The target was a BLUF domain-containing protein from Novosphingobium. Its binding site lay where a helix ran alongside beta strands and an adjoining loop, a patch of hydrophobic side chains bordered by charged ones.

Target sequence: MRLWKLSYTSVAVGSHDEALRQAHEICARSEDRNARIGVSSVLTLHRGRFAQVLEGPEDAVRAALRRIIGDPRHHSLTVLADAPLVSRRYGAWAMAYRDPRAFLSEQLDDILQQTADVVRAMKATWH

The binder was a nanobody, with this starting sequence: QVQLQESGGGLVQAGGSLRLSCAASEHLSSFTTLGWFRQAPGKEREFVAAILVRWDITYYADSVKGRFTISRDNAKRTQYLQMSSLKPEDTAVYYCAAAGRYIDLRAASGYAYWGQGTQVTVSS

Every structure and binding outcome here came from computation, not from experiment. Numbering is sequential along each chain and follows no antibody scheme.

In the starting model, the nanobody's CDR2 loop met the target's helix, from Glu58 to Ile69, and the strand residues Trp4, Leu6, Val79 and Asp82. CDR3 lay along the target from Thr78 to Asp82. This design was the first running best.

The first step combined R54T in CDR2 with D104N in CDR3. Binder Arg54 had rested on target Trp4, formed salt bridges with Glu58 and Asp82, and made a backbone hydrogen bond to Arg62, while binder Asp104 only grazed target Thr78. Predicted affinity was lower. The variant could not be placed reliably. A short threonine may have covered too little of the surface around Trp4, though the two mutations were not separated.

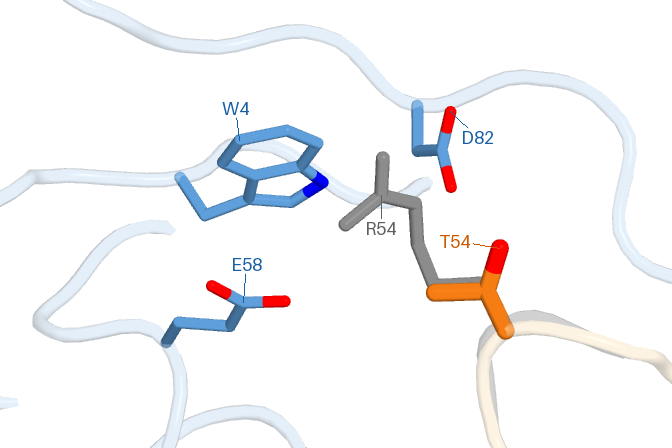
R54T is overlaid on the earlier pose near Trp4, Glu58 and Asp82, with the old side chain gray, the new one orange and target residues blue. Each close-up shows one of several predicted models, with close polar atoms joined by dashes; only those that persist from model to model count as bonds in the text.

Next came W55Y, R101P and I103V. Binder Trp55 had nestled among target Trp4, Leu6, Glu58, Val61, Arg62 and Leu65, and hydrogen-bonded to Asp82. In CDR3, Arg101 had no lasting contact and Ile103 brushed target Thr78. This set was predicted to weaken binding. No dependable pose emerged. Tyrosine probably could not fill the space of the larger indole, and proline may also have bent CDR3.

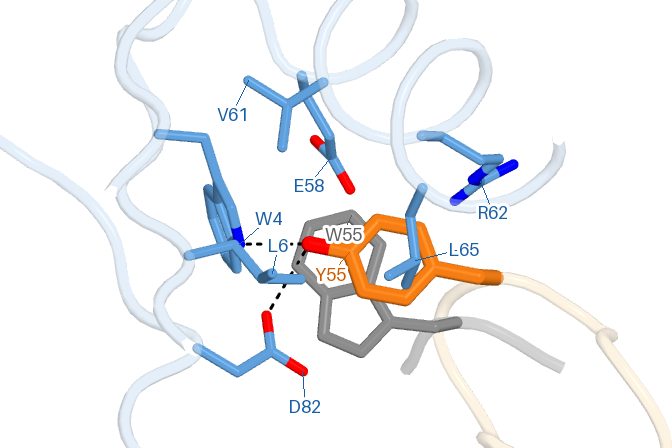
W55Y is shown among target Trp4, Leu6, Val61, Leu65 and Asp82.

R54W and I57E changed CDR2 alone, replacing the arginine beside target Trp4 and Glu58 and an isoleucine that lay against target Leu65 and Ile69. The variant was predicted to bind worse, and its position on the target was uncertain. Burying a carboxylate against aliphatic side chains is costly, so glutamate was a plausible cause, as was the bulk of the new tryptophan.

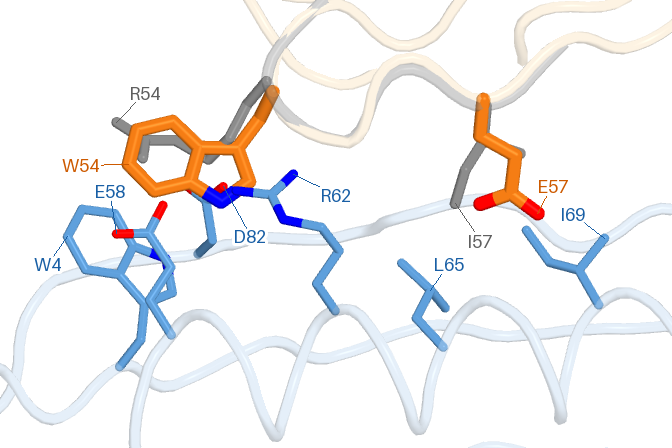
R54W and I57E are overlaid on the earlier pose beside target Trp4, Glu58, Leu65 and Ile69.

W55D and I103Y returned to the tryptophan between the target's helix and strands, and to the isoleucine skimming target Thr78. Predicted affinity fell below that of the running best. There was no trustworthy model to inspect, but aspartate would give up a broad hydrophobic surface and bring negative charge near target Glu58 and Asp82.

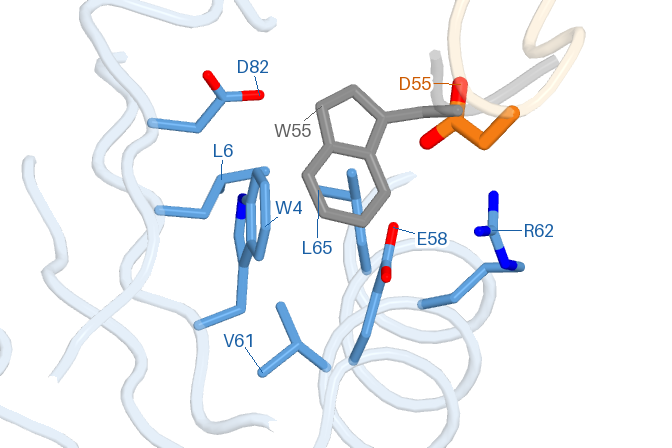
W55D is superimposed on the earlier pose amid target Leu6, Glu58, Leu65 and Asp82.

The fifth step made T58P in CDR2 and L105I in CDR3, where neither original residue had kept steady contact with the target. The pair was predicted to strengthen binding greatly and became the running best. Binder Pro58 just reached target Arg66, and binder Ile105 just reached target Leu77. Such light contacts did not explain the gain. Proline restricts the backbone and may have steadied CDR2, but neither mutation was tested alone.

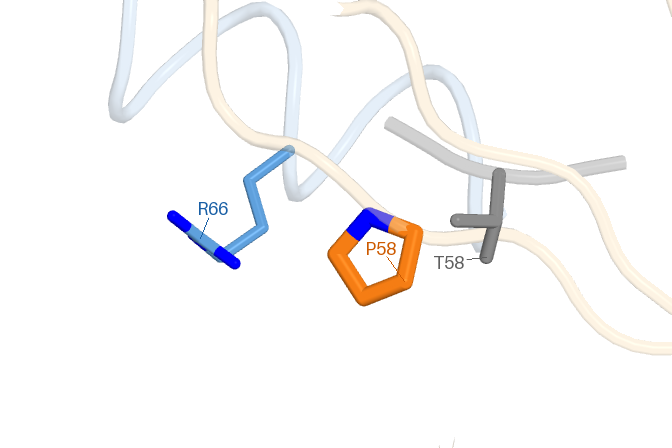
T58P is shown next to target Arg66.

On that background came R54W, I57Y and Y102I. Binder Arg54 had engaged target Trp4, Glu58 and Asp82, and binder Ile57 had lain along target Leu65, Arg66 and Ile69. In CDR3, Tyr102 had covered target Val79 and hydrogen-bonded to Asp82. Predicted affinity was far lower, with no convincing placement of the nanobody. The added aromatic rings may have crowded CDR2, while isoleucine could not supply the tyrosine's hydroxyl.

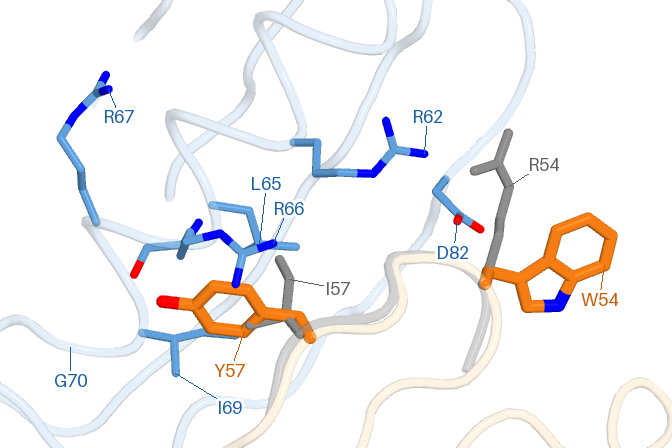
R54W and I57Y are overlaid on the earlier pose near target Arg62, Leu65, Arg66, Ile69 and Asp82.

T32S, I105M and R106Q followed. Thr32, in CDR1, had no stable contact; in CDR3, Ile105 grazed target Leu77, and Arg106 grazed target His75 and Ser76. This design was predicted to bind far better, and all three mutations were carried forward. Binder Met105 now packed against target Ile69, binder Gln106 still brushed Ser76, and binder Ser32 stayed out of steady contact. Elsewhere on the nanobody, Ile57 gained contact with target Arg62, Asp104 gained a hydrogen bond to target Ser76, and Arg54 lost its salt bridge to target Asp82. Methionine's longer reach may have helped seat CDR3, although the credit belonged to the set.

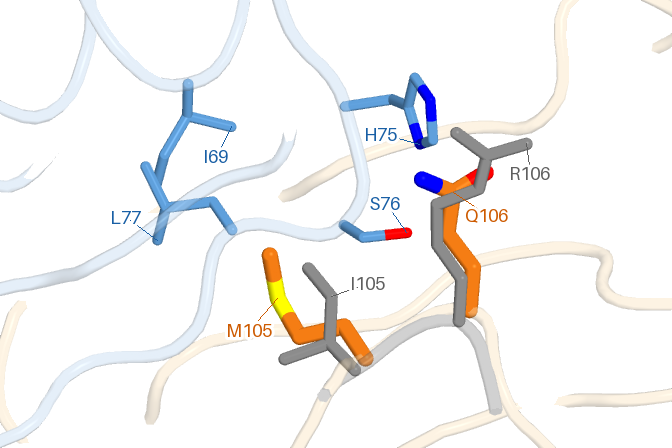
R106Q and I105M appear with target Ile69, His75, Ser76 and Leu77.

The eighth step paired Y102F with M105L, removing the hydroxyl from the tyrosine bonded to target Asp82 and shortening the side chain on target Ile69. These mutations were predicted to weaken binding sharply. Binder Phe102 lay on target Val79 and Leu80 without the Asp82 bond. Binder Leu105 left Ile69 and made a main-chain hydrogen bond with target Leu77, and binder Arg54 regained its bridge to Asp82. The lost interactions apparently outweighed the new ones.

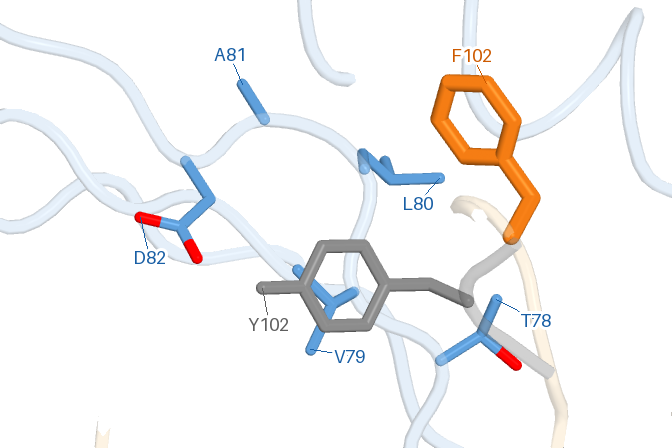
Y102F is shown along target residues Thr78 to Asp82.

I57F, Y102D and D104Y altered both loops. The isoleucine had spanned target Arg62, Leu65, Arg66 and Ile69, the tyrosine had met target Val79 and Asp82, and the aspartate had bonded to target Ser76. Much lower affinity was predicted, and the complex had no well-defined arrangement. An aspartate facing Asp82 would likely be repelled, and either new ring might have fitted poorly.

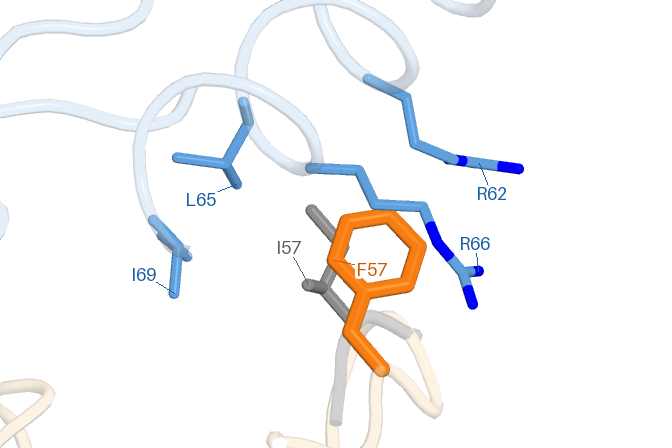
I57F is drawn against target Arg62, Leu65, Arg66 and Ile69.

Then came W55F, Y102N and D104N, replacing the two aromatic residues bonded to target Asp82 and the aspartate bonded to target Ser76. The result was predicted to bind far worse. Binder Phe55 still touched target Leu6, Leu65 and Asp82 and kept a backbone hydrogen bond to Arg62, but no longer reached Trp4, Glu58 or Val61. Binder Asn102 retained only target Val79, and binder Asn104 traded the Ser76 bond for a backbone hydrogen bond to target Thr78. An underfilled pocket and the loss of hydrogen bonding to Asp82 were the likely costs, despite some contacts gained elsewhere.

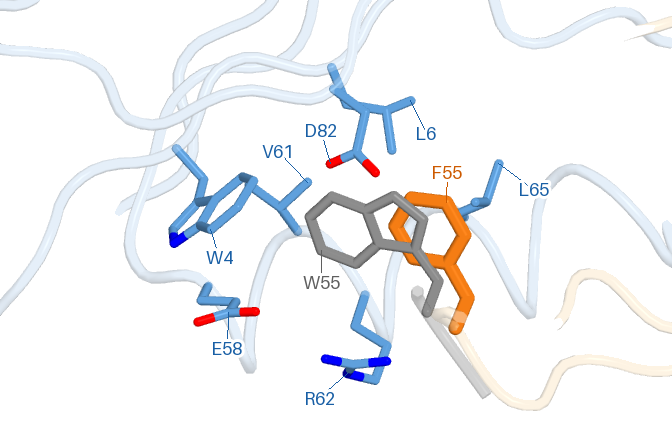
W55F is shown with target Trp4, Leu6, Val61, Leu65 and Asp82.

I57L and Y102G swapped the isoleucine on the target helix for its isomer and removed the side chain over target Val79 and Asp82. Here predicted affinity was lower. Binder Leu57 kept the same helix partners, whereas binder Gly102 only skimmed target Thr78, Val79 and Thr115. That pointed to the missing tyrosine as the more likely cause, without proving leucine harmless.

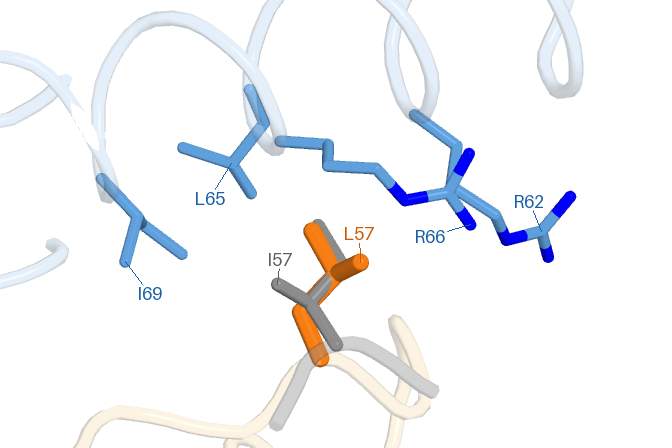
I57L appears beside target Arg62, Leu65, Arg66 and Ile69.

The twelfth step introduced L52Y and D104Q. In the running best, CDR2's Leu52 touched target Ile69 and CDR3's Asp104 bonded to target Serine 76. Binding was predicted to weaken substantially. Glutamine preserved the Ser76 bond, while binder Tyr52 reached target Leu65 and Val79 and hydrogen-bonded to Asp82. Its CDR2 neighbours changed partners: Trp55 bonded to target Glu58 instead of Asp82, and Arg54 moved its salt bridge the opposite way. The larger tyrosine may have disrupted a better arrangement by competing for Asp82.

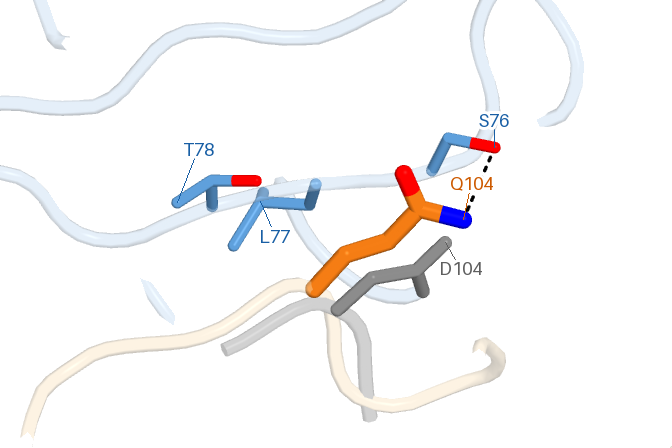
D104Q is shown near target Ser76, Leu77 and Thr78.

W55I, I57D and Y102F changed the binder's pocket tryptophan, its isoleucine on the target helix and its tyrosine at target Val79 and Asp82. This combination was predicted to bind much worse and gave no reliable pose. Neither isoleucine nor phenylalanine could offer Asp82 a side-chain hydrogen bond, and aspartate probably suited target Leu65 and Ile69 poorly.

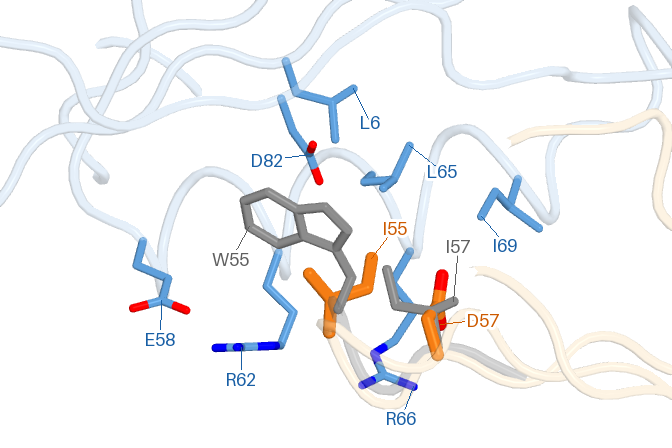
W55I and I57D are overlaid on the earlier pose among target Leu6, Arg62, Leu65, Ile69 and Asp82.

L52K, R54Q and Y102H were tried together. The leucine had contacted target Ile69, the arginine target Trp4 and Glu58, and the tyrosine target Val79 and Asp82. Predicted affinity dropped steeply, and the docking was too uncertain to read. Lysine may have put a charge on a hydrophobic surface, and histidine may have been too short to reach Asp82.

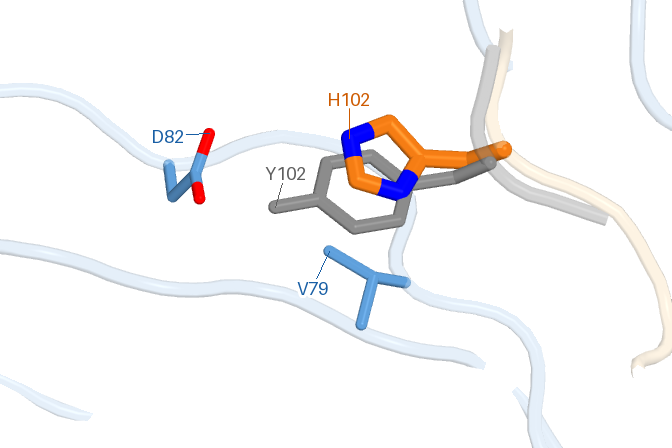
Y102H is superimposed on the earlier pose by target Val79 and Asp82.

Another step combined R54F with D104E. Binder Arg54 had lain on target Trp4 and paired with Glu58, but also sat near the positive charge of target Arg62; binder Asp104 had bonded to target Ser76. Predicted affinity was essentially unchanged, so the running best was kept. Binder Phe54 packed against Trp4 and Glu58 and made a backbone hydrogen bond to Arg62, and binder Glu104 kept the Ser76 bond. The nanobody's Trp55 lost contact with target Glu58, as did its Met105 with target Ile69. Aromatic packing and relief of charge repulsion may have offset these losses and the missing salt bridge.

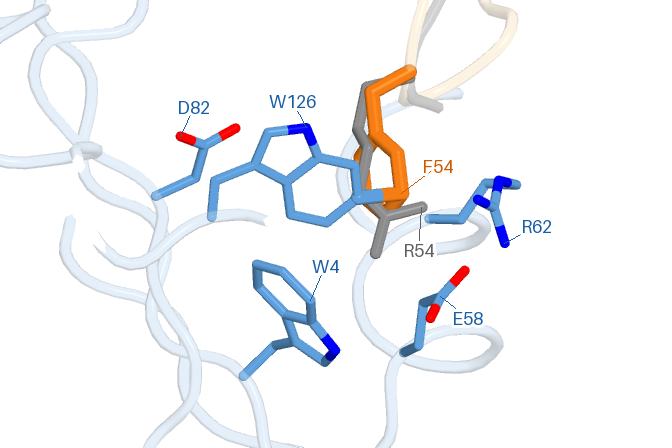
R54F is drawn with target Trp4, Glu58, Arg62, Asp82 and Trp126.

W55Y and I57V trimmed the CDR2 side chains that filled the pocket by target Leu6 and covered the target helix from Arg62 to Ile69. The pair was predicted to weaken binding greatly. With no credible pose, the cause could only be inferred: both smaller residues probably left hydrophobic surface uncovered.

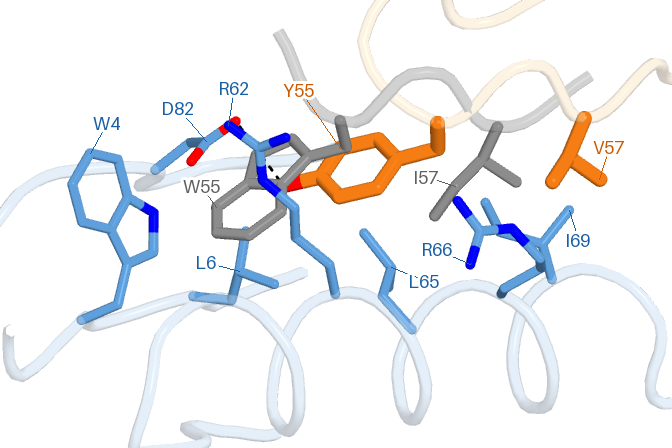
W55Y and I57V appear among target Trp4, Leu6, Leu65, Ile69 and Asp82.

The best design overall came from the seventh step. It differed from the start by T32S, T58P, L105M and R106Q, had a confidently modelled interface, and was predicted to bind far better.

Final sequence: QVQLQESGGGLVQAGGSLRLSCAASEHLSSFSTLGWFRQAPGKEREFVAAILVRWDIPYYADSVKGRFTISRDNAKRTQYLQMSSLKPEDTAVYYCAAAGRYIDMQAASGYAYWGQGTQVTVSS

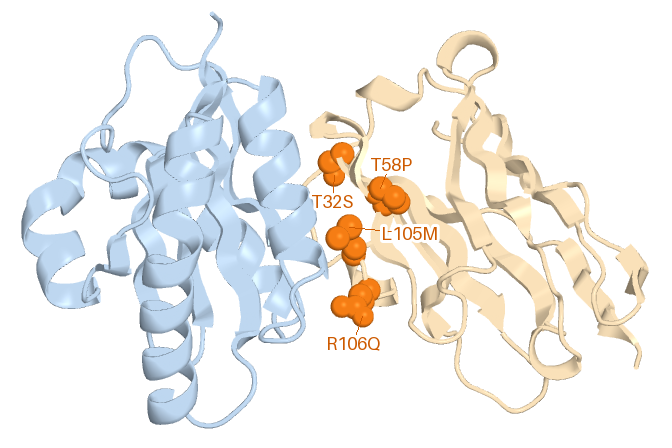
The whole final complex is shown with the target pale blue, the binder pale orange and side chains that differ from the start as orange spheres.

For this target, the predictions favored a binder with Trp55 filling the pocket between helix and strands and Tyr102 covering target Val79, both hydrogen-bonded to target Asp82. Every variant that replaced either fared worse, though always alongside other mutations. They also favored aliphatic side chains at binder positions 52 and 57 against the helix, where the binder's Tyr59 and Met105 joined them around target Ile69. There appeared to be more freedom at binder position 54, where arginine or phenylalanine could cover target Trp4, and at 104, where aspartate or glutamate could bond to target Ser76.

The predicted gains came from sets of mutations at positions that had made little or no contact, so Ser32, Pro58, Met105 and Gln106 were best kept together around an intact core. The changes to avoid, judging from the combinations tried, were smaller residues at binder position 55, loss of the tyrosine hydroxyl at 102, and charged or bulky aromatic side chains at 52 and 57.